# Two Helices on a Coiled Surface: Redesigning a Minibinder for BLOC-1 Subunit 5

The target is subunit 5 of biogenesis of lysosome-related organelles complex 1 (BLOC-1), from the fish group Percomorphaceae. The chain used here may be only one domain of it. All the structures and binding outcomes below come from computation; none was measured in a lab.

Target sequence: MDKVIKDVGDIQSRLLDHRPLSMQRREKRGHRESRLLDNLNKSVTETNEQLQNSSSEDIKQQLSDVIARLGAANHVAQRIQQRELQGQQEQQRLKEEVDEEHAKTVGQISAKYNEMKKDLEKLDI

The starting design is a 65-residue minibinder with two helices joined by a short loop.

Starting design: MKSKKEKIVKKQILKLLGLAKIQIKIQKKIVKENPGDKEIKKEIKSSLKETGKLIDEQVKIVKKM

The two are predicted to dock like this:
Amino acid sequence: MDKVIKDVGDIQSRLLDHRPLSMQRREKRGHRESRLLDNLNKSVTETNEQLQNSSSEDIKQQLSDVIARLGAANHVAQRIQQRELQGQQEQQRLKEEVDEEHAKTVGQISAKYNEMKKDLEKLDI
Amino acid sequence: MKSKKEKIVKKQILKLLGLAKIQIKIQKKIVKENPGDKEIKKEIKSSLKETGKLIDEQVKIVKKM
């Protein structure tokens, strides 16, 4: 049930999202990669817990070291990805503001041109 | 000579190490594909390389069990 609700929410967000398709693809890819890392880390950790009762002390120490390093690397990699996504989202908001102001300017110029055109037509005999 | 329990444990250790290698591949991909602080990226690349070496060593040890 929770996956279905999440999937519906993801689809609704994408339908309402006006950002460029390339940015939407990067954001969605980032979320999939982050979830995959979380799932892998859970699987590795659970497998290690099962092994802690059955393995020699030397192997247990090495596996615990590997798992600690994987977890720390997950955190760093996910933070790099989140900072990049946040920066891209801010640049997109700034671009949208600039594009909106540009569209206003073009509209004002077009309105003035049409006003001048009407004035010239009045002078035509 | 080895019990069924020992064969199961060996298989589970190799499964764990295989999953860990996949996790590292994804971590490397994320680090490579995203811009970021050069010092942080240098540190994590070195850490991932070192962890990969540890995994390869454990795979060799476990296969000899």
């Amino acid at each position: 049930m929770d996956k279905v609700i999440k999937d519906v929410g993801d689809i609704q967000s994408r339908l309402l999202d006006h950002r460029p398709l390339s940015m939407q693809r990067r954001e969605k890819r980032g979320h999939r990669e982050s979830r995959l890392l979380d799932n892998l880390n859970k699987s590795v950790t659970e497998t290690n817990e099962q092994l802690q009762n059955s393995s020699s002390e030397d192997i247990k120490q090495q596996l615990s070291d590997v798992i600690a390093r994987l977890g720390a690397a997950n955190h760093v990699a996910q933070r790099i990805q989140q900072r990049e996504l946040q920066g891209q989202q801010e640049q997109q908001r700034l671009k949208e503001e600039v594009d909106e102001e540009h569209a206003k300017t073009v509209g004002q110029i077009s309105a003035k041109y049409n006003e001048m055109k009407k004035d010239l037509e009045k002078l035509d005999i | 000579m080895k019990s069924k329990k020992e064969k199961i444990v060996k298989k589970q250790i190799l499964k764990l190490l295989g999953l860990a290698k996949i996790q590292i591949k994804i971590q490397k991909k994320i680090v490579k594909e995203n811009p970021g602080d050069k010092e942080i990226k240098k540190e994590i690349k070195s850490s991932l390389k070192e962890t990969g070496k540890l995994i390869d060593e454990q795979v060799k040890i476990v296969k000899k069990m």

In the modelled complex, the binder's helix 1 lies along a largely greasy stretch of the target. Leu16 sits against the target's Val44, Thr47 and Asn48, Ile22 against Leu40, and Ile26 against Leu36 and Leu37. Polar residues are mixed in: Gln23 and Gln27 both hydrogen-bond to the target's Asn74, and Lys29 forms a salt bridge with Glu33. Helix 2 adds Ile44 against Ala73 and Val76, Ile55 against Val66, and a salt bridge from Glu50 to Arg69. Each variant below changes two or three residues of the working design, the best one found up to that point.

## The loop between the helices

The first variant carried asparagine 34 to tyrosine and isoleucine 61 to glutamine. It was much less likely to bind, by the model, so the starting design stayed in place. Asn34, in the loop, had rested against the target's Glu84, while Ile61, late in helix 2, had no steady contact. The model could not settle on a placement for the new complex, so the contacts don't explain the drop.

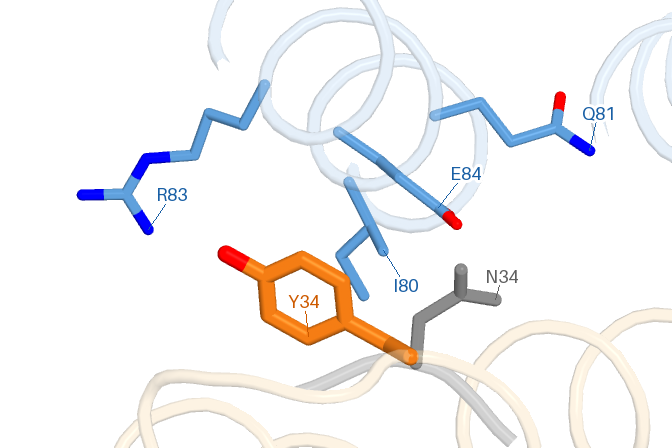
Asparagine 34 to tyrosine near the target's Ile80, Gln81, Arg83 and Glu84, with the old side chain in gray, the new one in orange and the target's residues in blue. In every panel, a dashed line is a polar contact in that particular model; the discussion ignores those that don't recur across predictions.

The next variant combined asparagine 34 to tyrosine with isoleucine 40 to aspartate and valine 59 to threonine. Predicted binding was unchanged, and the working design was kept. Here Tyr34 did find a place, hydrogen-bonding to the target's Glu33 and lying against Ile80, Gln81 and Glu84. Asp40, at the start of helix 2, formed a salt bridge with Arg83, as opposite charges can, where isoleucine had made only light contact. Position 59 touched nothing steadily before or after. Why these added contacts brought no predicted gain is unclear.

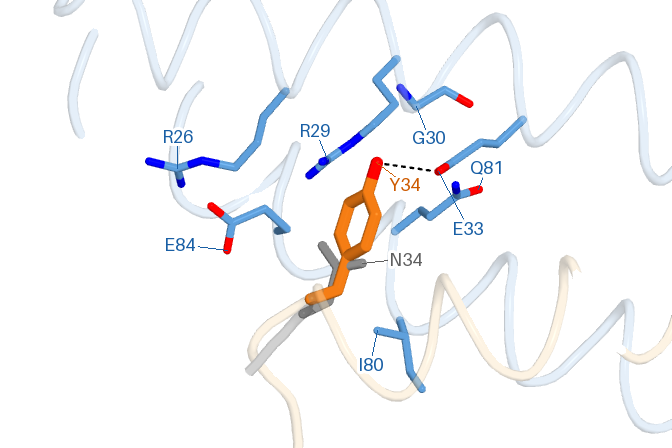
Asparagine 34 to tyrosine, with the target's Glu33, Ile80, Gln81 and Glu84 among the residues drawn.

## The middle of helix 1

Three mutations came next: valine 9 to threonine, alanine 20 to methionine and lysine 41 to arginine. This variant came ahead in the prediction and became the new working design. Ala20 had only grazed the target, whereas Met20 lay against Val44, Leu63, Val66, Ile67 and Leu70. A longer, greasy side chain probably suits that hydrophobic pocket, though the three mutations were not tested apart. Thr9 gained a contact with Ser54, and Arg41 lost the light touch lysine had made on Ile80.

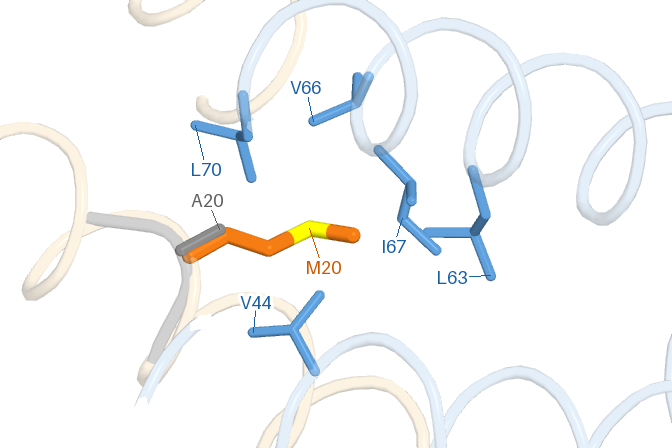
Alanine 20 to methionine among the target's Val44, Leu63, Val66, Ile67 and Leu70.

## The early turns of helix 1

Glutamine 12 to leucine was then paired with leucine 48 to isoleucine. The pair was less likely to bind, by the model, and was dropped. Leu12 kept glutamine's contact with the target's Leu51, and position 48, in helix 2, had barely met the target to begin with. The visible losses were elsewhere: Leu16 let go of Leu51, Met20 of Leu63, and Gln23 gave up its hydrogen bond to Asn41. Those losses may account for the result, but the contacts don't show which mutation caused them.

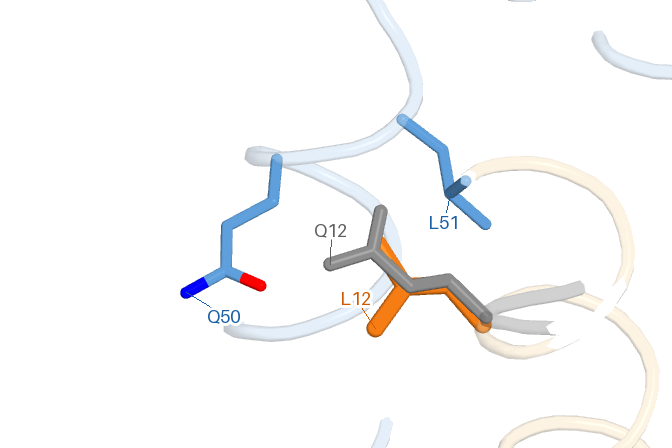
Glutamine 12 to leucine beside the target's Gln50 and Leu51.

Glutamine 12 to leucine returned alongside lysine 25 to asparagine and glutamine 58 to isoleucine. Predicted binding was greatly reduced, and the working design stood. Leu12 now touched both Gln50 and Leu51, and position 25 had no steady contact either way. In helix 2, Ile58 traded Gln62 for Val66. The whole binder also shifted on the target, and Leu16 lost Val44 and Asn48 while picking up Ile67. The new greasy contacts evidently did not make up for the move, at least in the prediction.

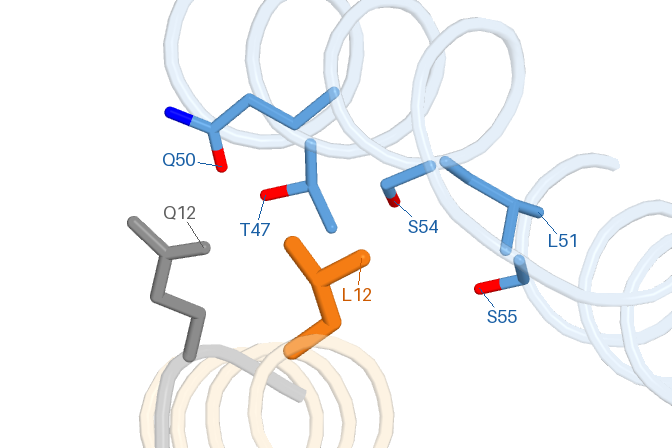
Glutamine 12 to leucine, with the target's Thr47, Gln50, Leu51, Ser54 and Ser55.

A third variant with glutamine 12 to leucine added leucine 14 to phenylalanine and lysine 21 to isoleucine. It fell far behind in the prediction, and nothing was carried forward. Neither Leu14 nor Lys21 had been in steady contact with the target. No reliable placement emerged for the mutated binder, so its contacts cannot be read and the cause stays open.

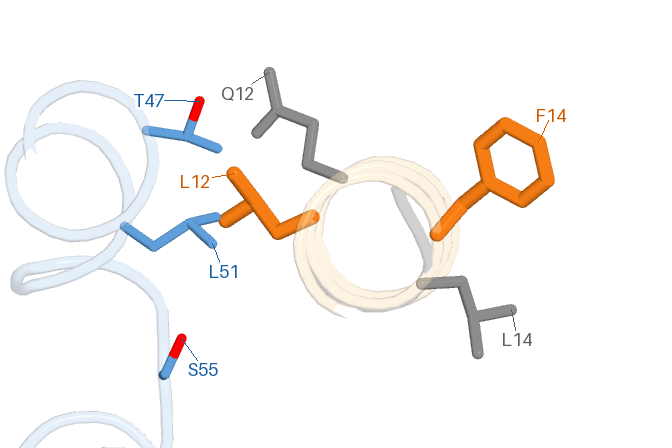
Glutamine 12 to leucine and leucine 14 to phenylalanine, laid onto the earlier pose near the target's Thr47, Leu51 and Ser55.

## Glutamine 23 and its neighbours

The next variant joined glutamine 23 to alanine with asparagine 34 to tyrosine. The model rated it much less likely to bind, and the working design was retained. Gln23 had hydrogen-bonded to the target's Asn41 and Asn74 while resting on Leu40 and Leu70. Alanine is too short and nonpolar to replace those hydrogen bonds, which may be why no dependable pose was found. Tyr34 had been tolerated in one earlier combination, so suspicion leans toward position 23, without proof.

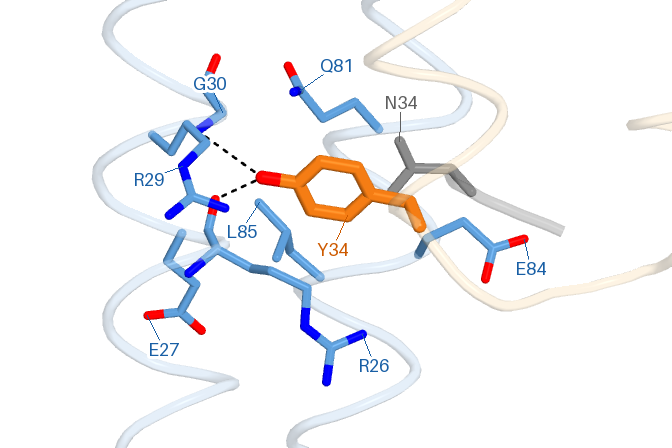
Asparagine 34 to tyrosine, with the target's Arg29, Gln81 and Glu84 among the residues drawn.

Leucine 19 to alanine and isoleucine 22 to asparagine followed. Together they were predicted to destabilize the complex, and they were not kept. Leu19 had lightly touched Leu40, Ser43, Val44 and Thr47; the smaller alanine reached only Leu40 and Val44, a plausible part of the cost. Asn22 still sat against Leu40, as isoleucine had. In helix 2, Thr51 also lost its contact with Leu70.

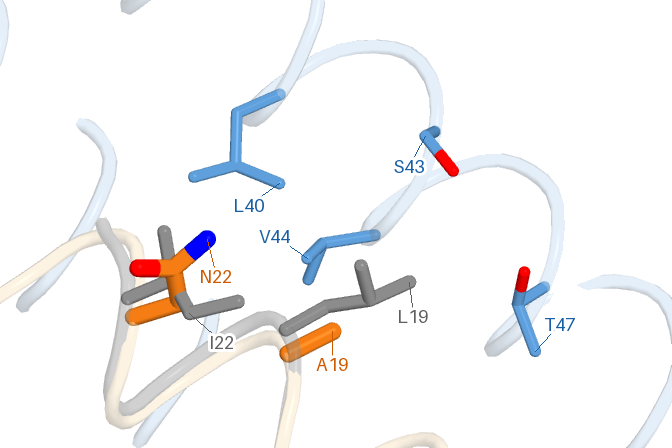
Leucine 19 to alanine and isoleucine 22 to asparagine near the target's Leu40, Ser43, Val44 and Thr47.

## Where helix 1 meets leucine 51

Glutamine 12 to phenylalanine was tried with leucine 16 to methionine. This variant came out behind in the prediction, leaving the working design as it was. Phe12 held on to the target's Leu51 and added Thr47, and Met16 kept every one of leucine's contacts: Val44, Thr47, Asn48, Leu51 and Leu63. The losses lay further along helix 1, where Met20 left Leu63, Ile22 left Leu40, and Gln23 lost its hydrogen bond to Asn41. The mutated positions themselves give no clear reason for the drop.

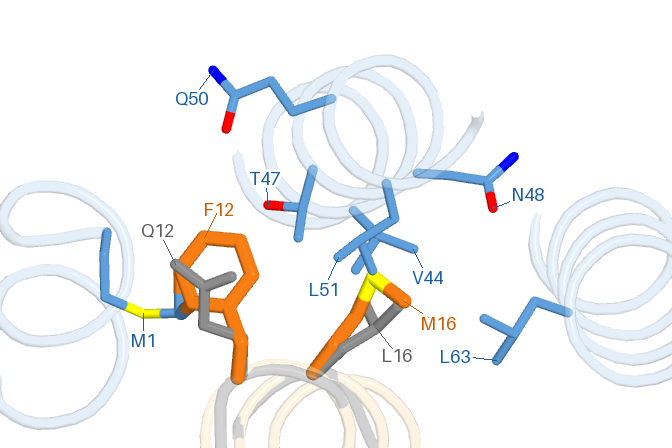
Glutamine 12 to phenylalanine and leucine 16 to methionine near the target's Val44, Thr47, Leu51 and Leu63.

Glutamine 12 to leucine then came with leucine 16 to histidine. Predicted binding dropped sharply, and the working design was unchanged. Leu12 touched Thr47 and Leu51, but His16 kept only Thr47, losing Val44, Asn48, Leu51 and Leu63. Giving up so much contact at the center of this patch probably hurt. Met20, Ile22 and Gln23 each lost a contact as well.

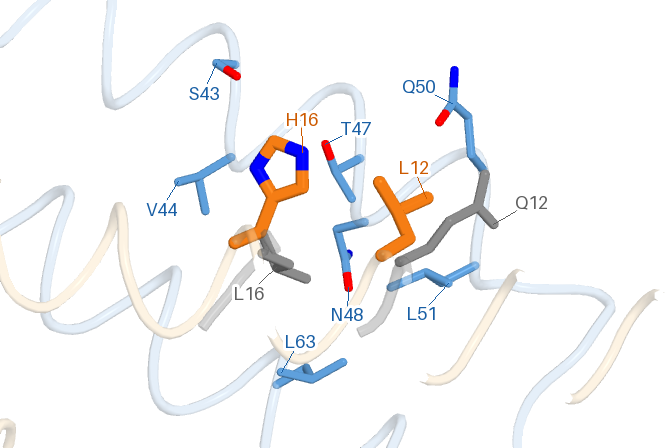
Leucine 16 to histidine and glutamine 12 to leucine, with the target's Val44, Thr47, Asn48, Leu51 and Leu63.

## The loop end and helix 2

Glutamate 33 to aspartate, proline 35 to aspartate and isoleucine 55 to alanine were combined next. By the model, this variant was much less likely to bind, and it was set aside. Asp33 remained close to the target's own Glu33, a pairing of like charges that the shorter acid did not relieve. Asp35 made only light contact, as proline had. In helix 2, Ala55 lost Ile55's hold on Val66, probably because it is so much smaller, and that is the plainest loss at a mutated position. The three effects cannot be separated.

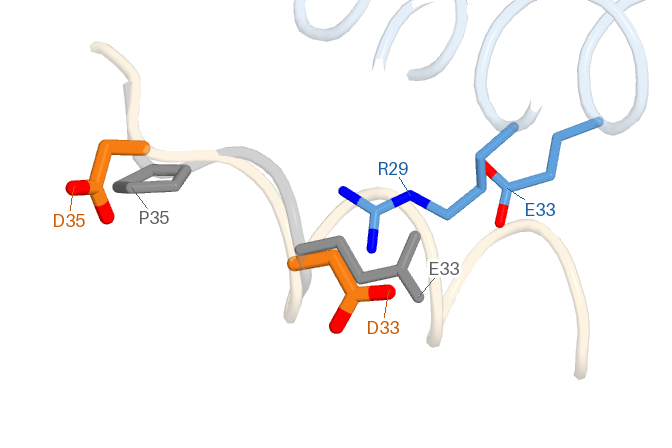
Glutamate 33 to aspartate and proline 35 to aspartate near the target's Arg29 and Glu33.

## Position 13 and the far end of helix 2

Isoleucine 13 to leucine was paired with isoleucine 61 to glutamine. The pair was predicted to stabilize the complex and became the new working design. Leu13 kept the target's Leu51 and added Ile59, a greasy neighbour that suits a greasy side chain. Gln61 brushed Gln62, and nearby Gln58 gained a hydrogen bond from its side chain to the backbone of Gln62. Met65 lost its contact with Ile59. Either mutation, or both, could lie behind the gain.

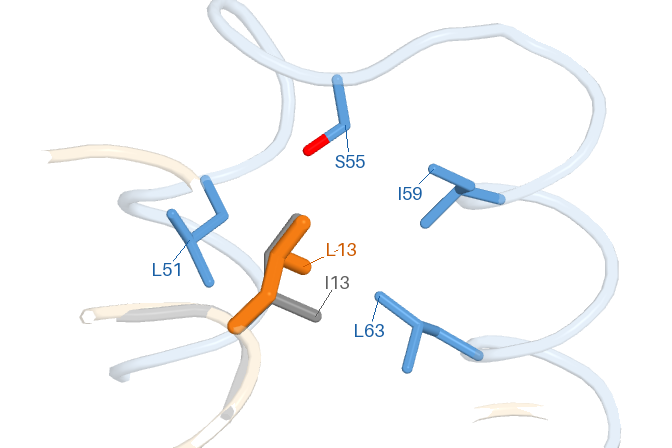
Isoleucine 13 to leucine beside the target's Leu51, Ser55, Ile59 and Leu63.

## Leucine 40 and the loop

Isoleucine 22 to aspartate was then tested with asparagine 34 to tyrosine. The prediction showed no real change, so the working design was kept. Asp22 still lay against the target's Leu40, although a charged side chain gains little from a greasy partner. Tyr34 kept Gln81 and added Glu84. Contact at both positions survived, which fits the flat result.

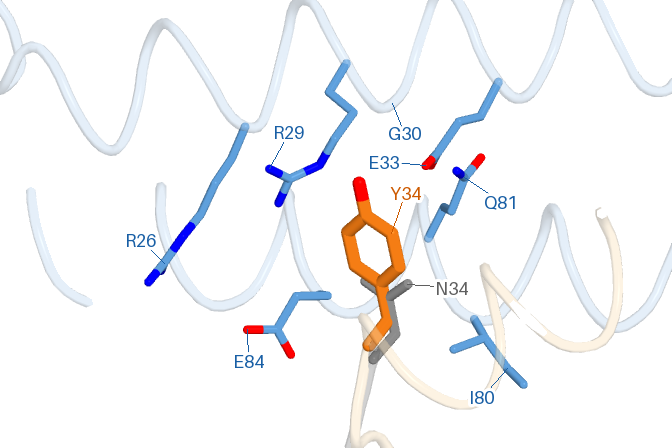
Asparagine 34 to tyrosine, with the target's Glu33, Ile80, Gln81 and Glu84 among the residues drawn.

## The polar grip of glutamine 27

Glutamine 27 to aspartate came with proline 35 to alanine and methionine 65 to glutamine. Predicted binding was greatly reduced, and the variant was not adopted. Gln27 had hydrogen-bonded through its side chain to the backbone of the target's Leu70, and also to Asn74, while resting on Leu37 and Ala73. Aspartate is shorter and negatively charged, so it may not replace that mix. Pro35 and Met65 had made only light contacts. The model gave no trustworthy pose, so this remains a guess.

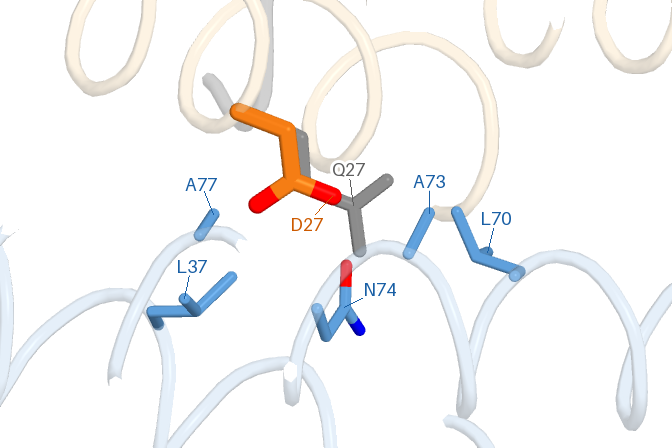
Glutamine 27 to aspartate among the target's Leu37, Leu70, Ala73, Asn74 and Ala77.

Glutamine 27 was next changed to phenylalanine, together with leucine 19 to glutamine and isoleucine 30 to valine. This variant also landed far behind in the prediction, and the working design held. Phenylalanine could still offer a greasy surface, but its side chain cannot make glutamine's hydrogen bonds. Ile30 had touched Glu33, Leu37, Ala77 and Gln81, and valine is smaller. Again the complex had no clear modelled placement, so the blame cannot be divided.

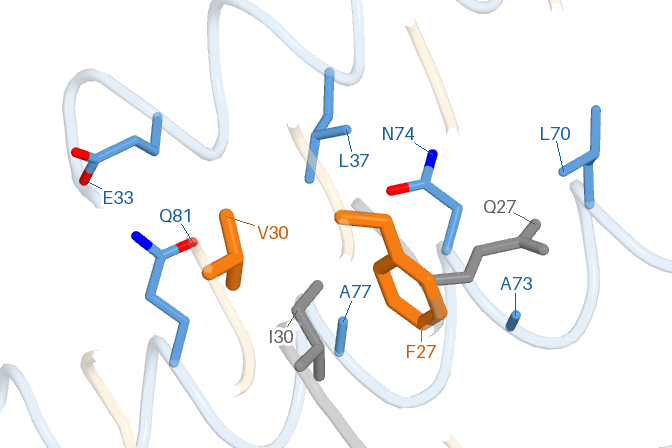
Glutamine 27 to phenylalanine and isoleucine 30 to valine, with the target's Glu33, Leu37, Asn74, Ala77 and Gln81 among the residues drawn.

## The charged end of helix 1

Lysine 29 to tyrosine and glutamine 61 to asparagine were made together. Predicted binding held level, and neither was carried forward. Tyr29 gave up lysine's salt bridge with the target's Glu33, keeping only light contact with Arg29 and Glu33. The binder's own Glu33 was no longer crowded against its namesake on the target, which may have offset the loss. Asn61 had no steady contact, and Gln58 lost its hydrogen bond to Gln62.

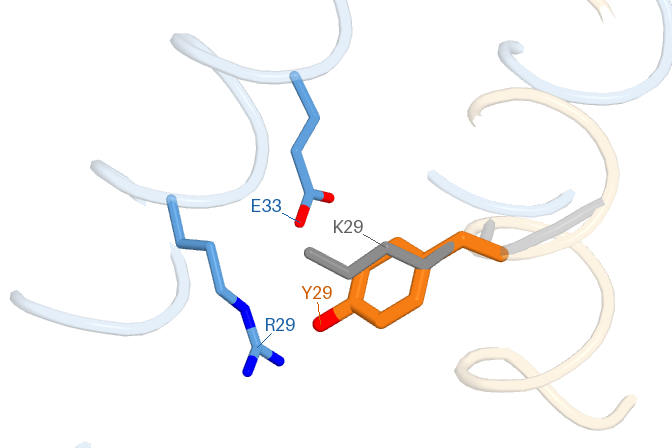
Lysine 29 to tyrosine near the target's Arg29 and Glu33.

## Polar side chains at positions 13 and 16

Leucine 13 to glutamate was combined with leucine 16 to glutamine. The two left predicted binding about where it was, and the working design stayed. Glu13 still lay against Leu51 and Ile59 and added a hydrogen bond to the target's Ser55. Gln16 lost Asn48 and Leu63 but kept Val44, Thr47 and Leu51, and its side chain hydrogen-bonded to the backbone of Val44. These new polar contacts may have balanced the greasy contact given up.

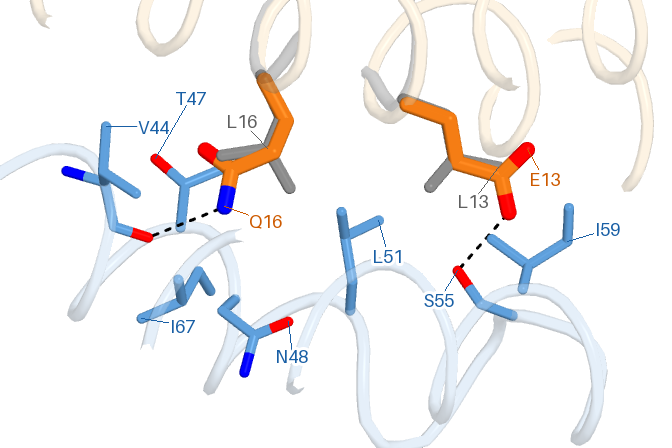
Leucine 16 to glutamine and leucine 13 to glutamate, with the target's Val44, Thr47, Leu51, Ser55 and Ile59 among the residues drawn.

## The best design

The best design overall was the one carrying isoleucine 13 to leucine and isoleucine 61 to glutamine on top of valine 9 to threonine, alanine 20 to methionine and lysine 41 to arginine. It is more likely to bind than the starting design, by the model, and its predicted pose is confident.

Final design: MKSKKEKITKKQLLKLLGLMKIQIKIQKKIVKENPGDKEIRKEIKSSLKETGKLIDEQVKQVKKM

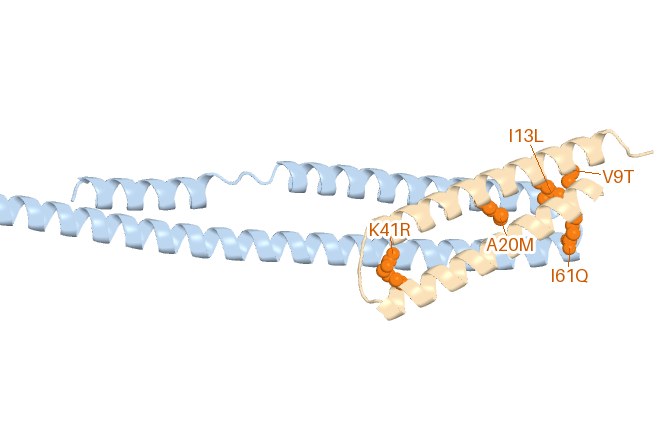
The whole final complex, with the target in pale blue, the binder in pale orange and the side chains that differ from the start as orange spheres.

## What this target wants from a binder

The predictions favor a helix 1 that fills the target's greasy groove while keeping a few well-placed polar contacts. Position 20 appears to want a long, greasy side chain such as methionine, reaching Val44, Leu63, Val66, Ile67 and Leu70. Leucine at 13 suits Leu51 and Ile59. Leucine also serves position 16 well; glutamine was tolerated there alongside glutamate 13, but histidine came with a broad loss of contact.

Glutamines 23 and 27 look worth keeping, because each pairs hydrogen bonds with greasy contact. Every variant that replaced either one fell far behind, though always with other mutations present. Position 12 is best left as glutamine: leucine and phenylalanine there never came out ahead, again only in combinations.

Other positions seem more forgiving. Tyrosine at 34 was neutral in two combinations and part of two poor ones. Lysine 29 gave up its salt bridge without a predicted penalty, and aspartate at 22 was tolerated. On helix 2, a side chain large enough to reach Val66 from position 55 is a sensible choice, though alanine there was never tested alone.

The main things to avoid are shrinking side chains that fill the groove, removing the glutamines' hydrogen bonds, and assuming that an extra contact means better binding. Several variants gained contacts and still came out level or behind.